# Nanobody mutants against enamine deaminase RidA

The target was enamine deaminase RidA: MPGIVPSETGFSHVVRAGGFLFLTSQLSADLSTGRIIGGDIMTQARQALENVKFLLASCGATMDDIVKVNIYLRNTSDRQKVNQVYREYFTKGQEPAKVTVQATSPIDGIDLEVEVTAALPS

The starting nanobody, numbered sequentially along its chain, was: QVQLVESGGGLVQAGGSLRLSCVVSGSVSNVYVMGWYRQAPGKQRELVAAIFSSGSTFYVDSVKGRFTISKDNAKKTVYLQMNSLKPEDTADYFCNLLLRGRGNGQVWGQGTQVTVSS

Predicted starting complex, target first:
Amino acid sequence: MPGIVPSETGFSHVVRAGGFLFLTSQLSADLSTGRIIGGDIMTQARQALENVKFLLASCGATMDDIVKVNIYLRNTSDRQKVNQVYREYFTKGQEPAKVTVQATSPIDGIDLEVEVTAALPS
Amino acid sequence: QVQLVESGGGLVQAGGSLRLSCVVSGSVSNVYVMGWYRQAPGKQRELVAAIFSSGSTFYVDSVKGRFTISKDNAKKTVYLQMNSLKPEDTADYFCNLLLRGRGNGQVWGQGTQVTVSS
């Protein structure tokens, strides 16, 4: 599945390989236009996760197929708010492996990026 | 209870046009994306076109410039105008709603067959 947003740096939003889907990190942007939406941290988390949901759906997968999540947070104080949003998107007891670390997105106004890997059903 | 019913498929000559319709019945909120997918025999279902709640659209490269997705909110209908059809467009076409929020949030229609003959 090629990227929905035109890439000026030569990357794909989703790469399918070896029975997995590898997604570029998602953030608070409109996938169809590339426009940065931003917003407060909970708004950004919801938009990033909705982008993940759409990209997986476009490849015939669902959020339940995710096996690994990396969350990159500008401000560590936002962790609990992000976790509150995150839990809405996963089934308790079936959550993927998850990493959350402090990192600063290179994009102004972006306080969170979410990177996922999904395993395709055989 | 939300249901999607596709129509407008059929047999058409290469170079021809078809317009698919997807009527949404029932009450639904939080729609993020409305989409058309297709599945050829022996192939995986793939996205063809999407229209976001913002009104923005997305098309896979193989259909850009030939297909147009649109919606009519009053009629609760999503359309796919397919022009300049090619034999490789032959597939079952499925309407999909992707809902924001909890869970996976997808609703699928039953599909409509499009056959493009050369």

All structures and outcomes described here came from computer prediction, and none was measured in an experiment.

## 1. Q106R

Gln106, in the binder's CDR3, only grazed target Ala57, Ala61 and Thr62. With Q106R, the predicted interaction was strongly disfavoured relative to the starting design, which remained the reference. The arginine packed on Ala57. These neighbours offer no charged partner for it, which may have contributed, but the contacts alone did not explain so large a loss.

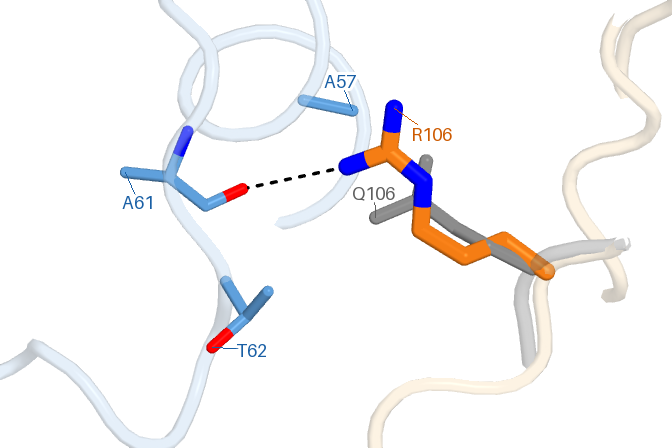
Q106R beside target Ala57, Ala61 and Thr62, with the old side chain in gray, the new one in orange and target residues in blue. These views use one predicted model apiece and draw its polar contacts as dashes; a bond that most other predictions lack is treated as absent in the text.

## 2. N104H

Asn104 in CDR3 packed on target Thr62 and hydrogen-bonded to Asp64 and the backbone of Met63. Against the reference, N104H was predicted to bind more weakly and was dropped. The histidine packed on Met63 and Asp64 and bonded to Asp64 and Thr91, but gave up Thr62 and the backbone bond. The compact amide probably fitted this edge better than a ring.

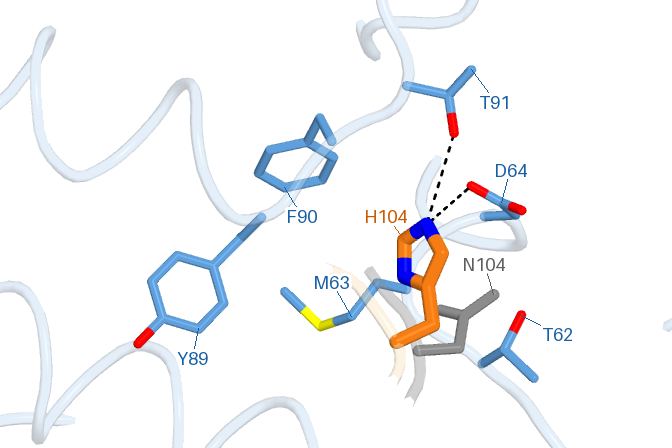
N104H with target Thr62, Met63, Asp64 and Thr91.

## 3. L98V

Leu98 in CDR3 lay against Lys53 and Phe54 on a target helix. The model estimated that L98V diminished binding, so leucine stayed. Valine kept Lys53 but no longer reached Phe54. Binder Gln106 gained packing on Ala57 and a bond to the Ala61 backbone, apparently too little to repay the lost hydrophobic contact.

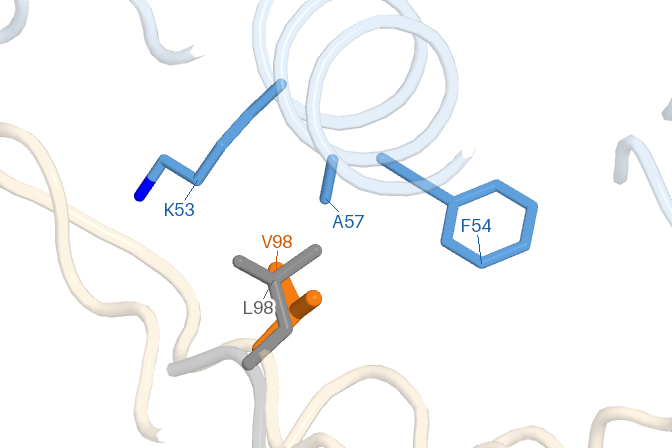
L98V with target Lys53, Phe54 and Ala57.

## 4. S56G

Ser56 in CDR2 hydrogen-bonded to Ser32 in a target loop. According to the model, S56G probably raised affinity, and this mutant became the reference. Glycine hardly met Ser32, but nearby binder Ser54 gained a hydrogen bond to target Asp30. Removing the side chain may have let CDR2 settle where it could bond to a charged partner.

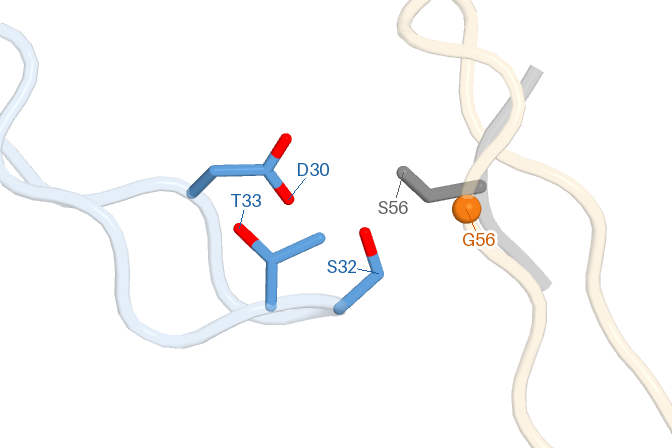
S56G with target Asp30, Ser32 and Thr33.

## 5. V33A+R102G

Val33 in CDR1 packed on target Phe54, while Arg102 in CDR3 only brushed target Lys53 and Glu88. V33A+R102G was a predicted improvement and became the new reference.

Ala33 still packed on Phe54, and Gly102 lay loosely near Lys53, Glu88 and Tyr89. Binder Tyr32 gained packing on Phe54 but lost its bond to target Gln47, and binder Asn104 lost its bonds to Met63 and Asp64. Smaller residues may have eased the fit, although the gain could not be assigned to either mutation.

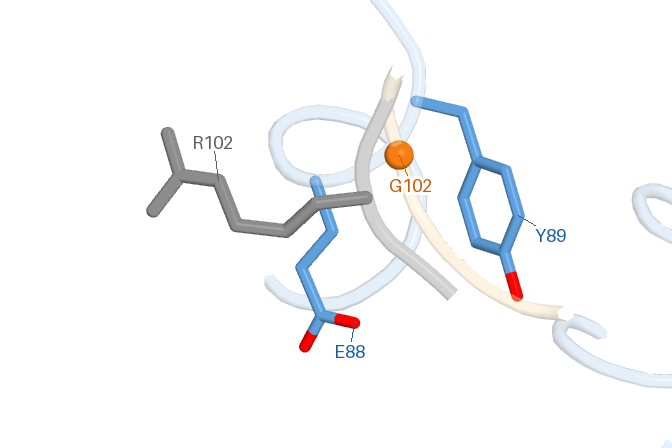
R102G with target Glu88 and Tyr89.

## 6. Y32F+G101Y

Tyr32 in CDR1 packed on target Glu50 and Phe54 and hydrogen-bonded to Asn51. Gly101 in CDR3 bonded through its backbone to target Glu50 and Lys53. The predicted binding of Y32F+G101Y was judged far worse, and neither mutation was kept.

Phe32 retained the packing but, lacking a hydroxyl, lost Asn51. Tyr101 packed on target Arg46 and kept the bond to Glu50, but not to Lys53. The binder's other backbone bond to Lys53 moved from Gly103 to Gly102, and Asn104 regained its bonds. A bulky ring may have disturbed the glycine-rich loop, but the two effects were not separated.

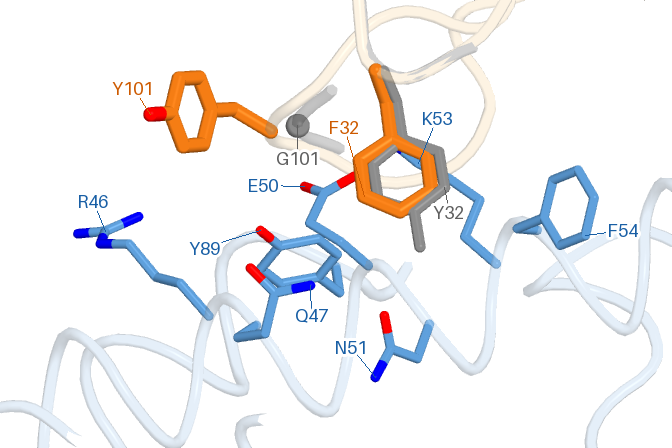
Y32F+G101Y with target Arg46, Glu50, Asn51, Lys53 and Phe54.

## 7. A50I

Ala50 in CDR2 packed on target Phe54. Under A50I, the predicted interaction was essentially unaffected, and the reference stood. Isoleucine also packed on Phe54, while binder Leu47 lost contact with target Ser58 and binder Asn104 with target Thr62. Any benefit from the extra hydrophobic surface may have been cancelled by these losses.

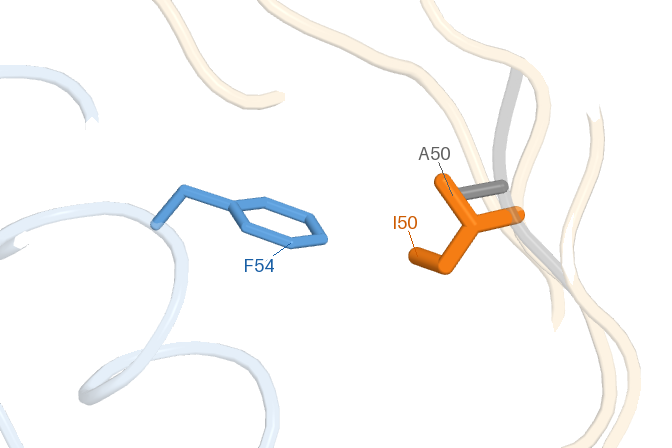
A50I with target Phe54.

## 8. G56L

Gly56 in CDR2 made only glancing contact with target Ser32. Compared with the reference, G56L was computed to bind far more weakly, so glycine stayed. Leucine packed on target Ser32 and Thr33, but the bond from binder Ser54 to target Asp30 disappeared. A large nonpolar group against this polar loop probably kept CDR2 from its preferred position.

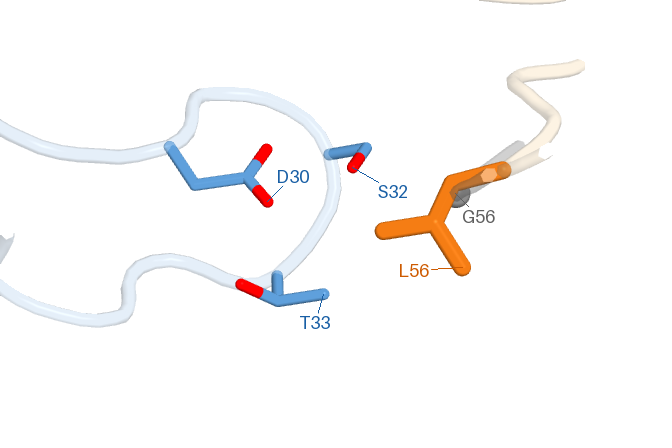
G56L with target Asp30, Ser32 and Thr33.

## 9. L98V

In the current reference, binder Leu98 packed on target Ala57 as well as Lys53 and Phe54. The model estimated that L98V reduced binding here too, and it was discarded. Valine reached only Lys53. Binder Gln106 packed on Ala57 instead, and binder Gly103 lost its backbone bond to Lys53. In both backgrounds, leucine's extra length seemed necessary to cover Phe54.

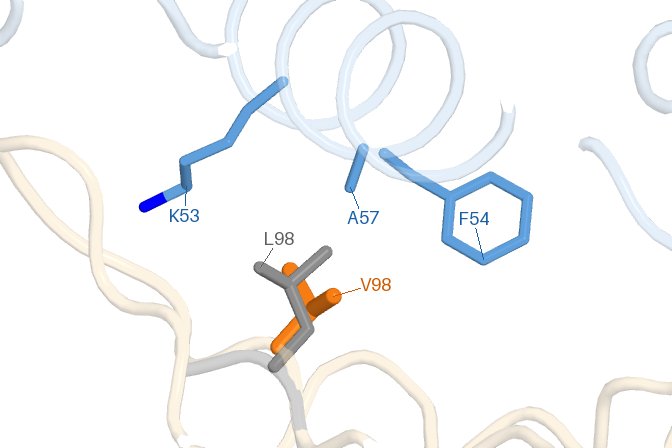
L98V with target Lys53, Phe54 and Ala57.

## 10. F58I+R100Y

Phe58 in CDR2 packed on target Val5, and Arg100 in CDR3 on target Glu50. By the model's estimate, F58I+R100Y probably lowered affinity sharply, and the reference was retained.

Ile58 left Val5 for target Leu31, Ser32 and Phe54, while Tyr100 still packed on Glu50. New bonds ran from the backbone of binder Leu47 to that of target Ser58, from the backbone of binder Gly103 to that of Glu88, and from binder Asn104 to the Met63 backbone. Gly103 lost its bond to Lys53. Losing the Val5 contact or the positive charge beside Glu50 could each have outweighed the additions.

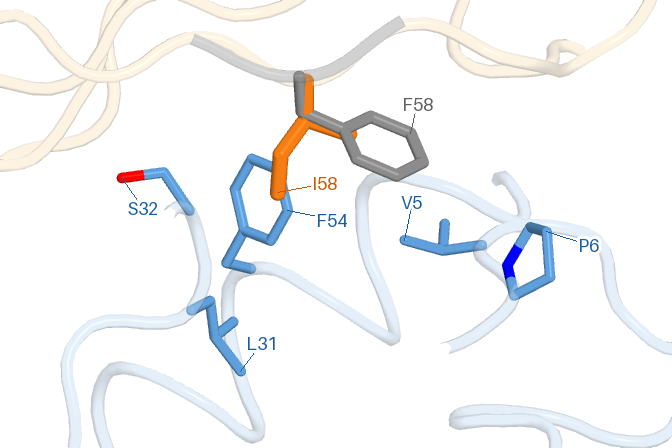
F58I with target Val5, Leu31, Ser32 and Phe54.

## 11. F58Y+G102N

Binder Phe58 rested on target Val5, and binder Gly102 skimmed target Lys53, Glu88 and Tyr89. F58Y+G102N was a large predicted regression and was not carried forward. Tyr58 lost Val5 and scarcely reached target Phe54, while Asn102 only brushed Lys53. Neither new polar group found a hydrogen-bond partner on the target. Both mutants that replaced Phe58 lost Val5, but each carried a second mutation, leaving the cause uncertain.

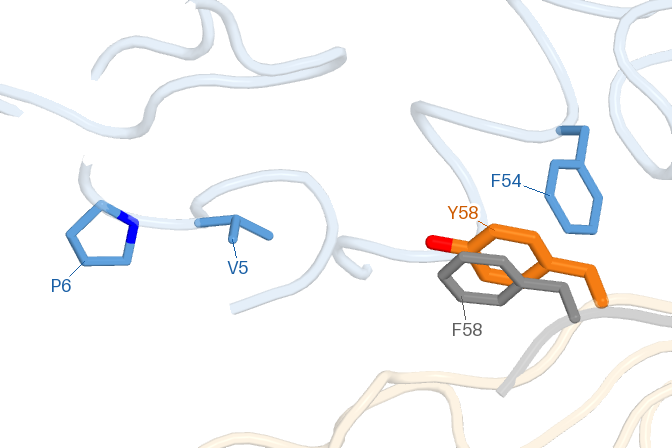
F58Y with target Val5, Pro6 and Phe54.

## 12. G56S

Binder Gly56 sat just within reach of target Ser32, and G56S restored the starting residue. Its predicted binding was judged worse, so glycine was kept. Serine recovered its hydrogen bond to Ser32, and binder Ser54 again lost its bond to target Asp30. Both serine and leucine at position 56 thus came at the expense of the Asp30 bond, suggesting that the position worked best without a side chain.

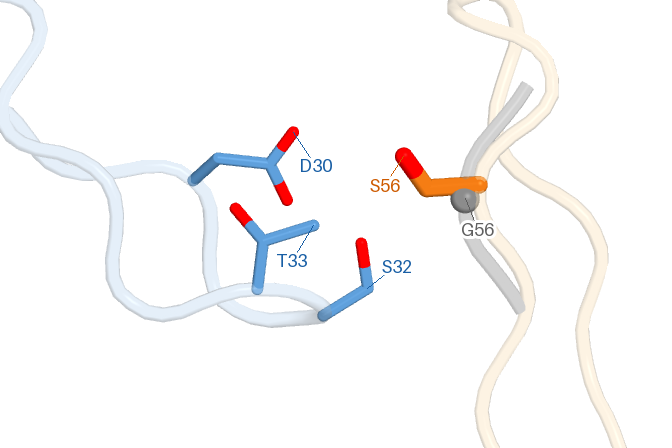
G56S with target Asp30, Ser32 and Thr33.

## 13. S54F

Ser54 in CDR2 hydrogen-bonded to target Asp30. With S54F, the predicted interaction was disfavoured, and serine stayed. The new phenyl ring packed on Asp30, and binder Tyr32 regained its bond to target Gln47. Covering a carboxylate with a group that cannot hydrogen-bond to it was probably the greater cost.

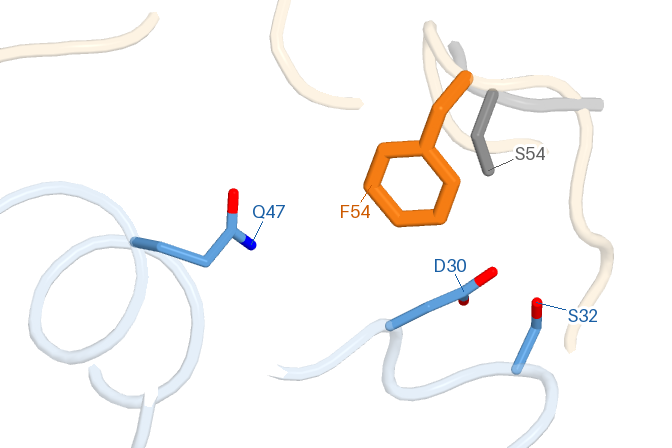
S54F with target Asp30, Ser32 and Gln47.

## 14. G102L

Gly102 in CDR3 lay lightly against target Lys53, Glu88 and Tyr89. Set against the reference, G102L gave much weaker predicted binding and was dropped. Leucine packed on Glu88, placing a nonpolar group against a charged residue. It may also have restricted backbone shapes open to glycine. As a single mutation, it supported a preference for glycine here that the earlier pairs had only suggested.

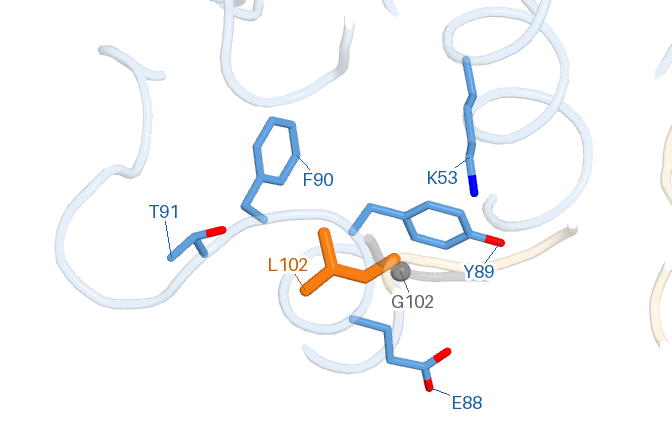
G102L with target Lys53, Glu88 and Tyr89.

## 15. Y32N

Binder Tyr32 packed on target Glu50 and Phe54 and bonded to Asn51. The model estimated that Y32N boosted binding, and the mutant became the reference. Asparagine gave up those contacts and hydrogen-bonded to both the side chain and the backbone of Glu50. In CDR3, a backbone bond to target Lys53 passed from Gly103 to Gly102. A short amide seemed to suit this polar part of the helix better than an aromatic ring.

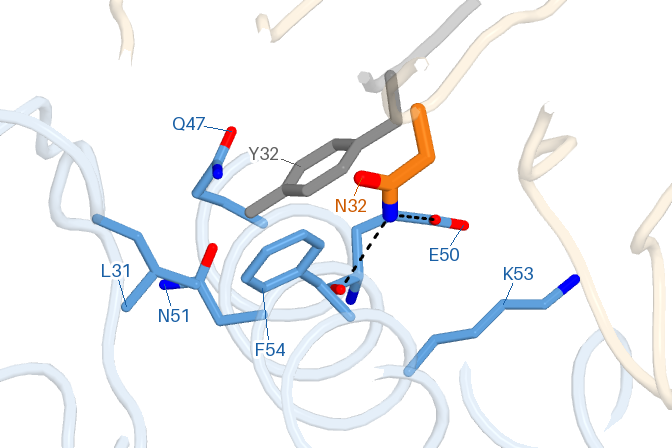
Y32N with target Glu50, Asn51, Lys53 and Phe54.

## 16. Q106R

Binder Gln106 still only grazed target Ala57, Ala61 and Thr62. In the model, Q106R probably lowered affinity greatly in this background as well, and glutamine stayed. The mutant could not be placed on the target with confidence, so no new contacts could be assigned. The repeated loss suggested that even a lightly contacting position can be sensitive to a long, charged side chain.

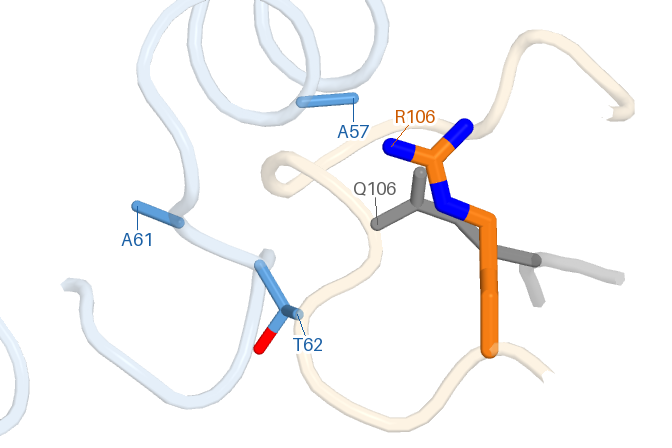
Q106R laid onto the earlier design's pose, with target Ala57, Ala61 and Thr62.

## 17. G102R+G103S

Binder Gly102 now bonded through its backbone to target Lys53, while binder Gly103 lay loosely near Lys53, Thr62, Met63, Asp64 and Tyr89. G102R+G103S was a predicted step back from the reference and was not kept.

Arg102 only brushed target Lys53, Arg87 and Glu88. Ser103 took over the backbone bond to Lys53, and binder Asn104 regained its bond to target Asp64. The result fitted a preference for glycine at 102, although a contribution from Ser103 could not be excluded.

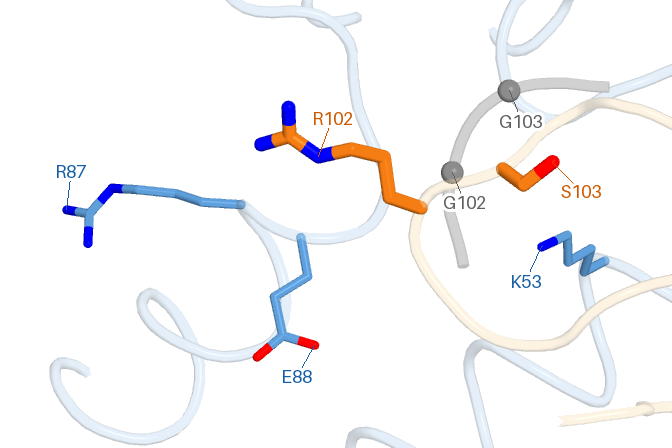
G102R+G103S with target Lys53, Arg87 and Glu88, the old binder laid onto the new pose.

## 18. S54R

In this reference, binder Ser54 had only slight contact with target Asp30. The predicted binding of S54R was judged worse, and serine was retained. Arginine hydrogen-bonded to target Gln47 instead of pairing with Asp30. Binder Asn32 lost its bonds to Glu50, and binder Phe52 lost its packing on target Leu31. The long side chain apparently gained its contact by unsettling its neighbours.

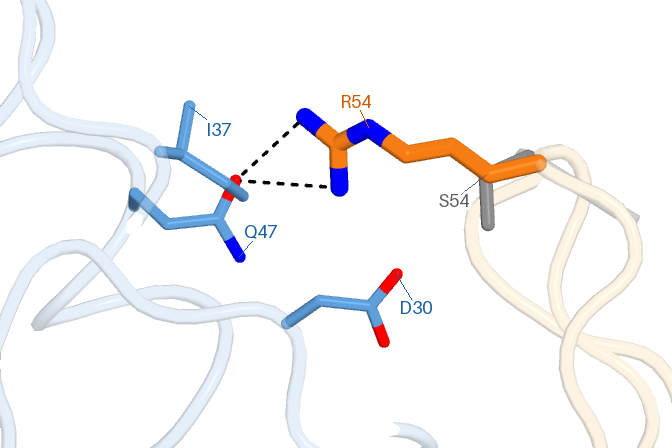
S54R with target Asp30, Ile37 and Gln47.

## The final design

The best design overall was mutant 15, carrying Y32N+V33A+S56G+R102G. It was predicted to bind far better than the starting nanobody, and its interface was modelled with confidence.

Its sequence was: QVQLVESGGGLVQAGGSLRLSCVVSGSVSNVNAMGWYRQAPGKQRELVAAIFSSGGTFYVDSVKGRFTISKDNAKKTVYLQMNSLKPEDTADYFCNLLLRGGGNGQVWGQGTQVTVSS

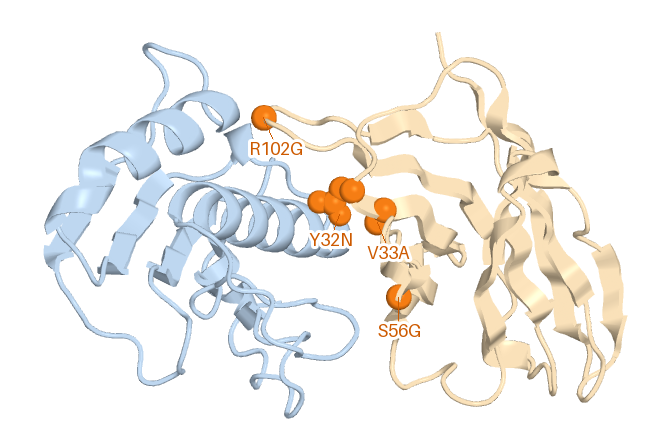
The final complex, with the target in pale blue, the binder in pale orange and side chains that differ from the start as orange spheres.

## What the predictions favoured on RidA

The interface centred on the target helix running from Glu50 to Ser58. Its Phe54 was covered by binder Ala33, Ala50, Phe52 and Leu98. The predictions favoured leucine's reach at 98, while alanine sufficed at 33 and 50, and isoleucine at 50 added nothing. Binder Phe52 also met target Leu31 and Ser32, and framework Tyr37 and Leu47 packed on target Ser58, with Tyr37 bonding to the Ala57 backbone. These last positions were never varied.

The charged part of the helix called for hydrogen bonds. A short amide at binder position 32 engaged Glu50, as did the backbone of Gly101, with Arg100 packed alongside. The backbones of binder Leu99, Gly101 and Gly102 held target Lys53. Glycine was preferred at 102, whereas the evidence for Gly101, Gly103, Arg100 and Phe58 came only from double mutants.

At the margins, the predictions favoured glycine at binder position 56 and a small polar residue at 54, facing the target's Asp30 loop, along with asparagine at 104 and glutamine at 106. They disfavoured bulk at 54, 56 and 102, histidine at 104, arginine at 106 and a shorter side chain at 98. New contacts were a poor guide on their own, and every retained mutation made a side chain smaller.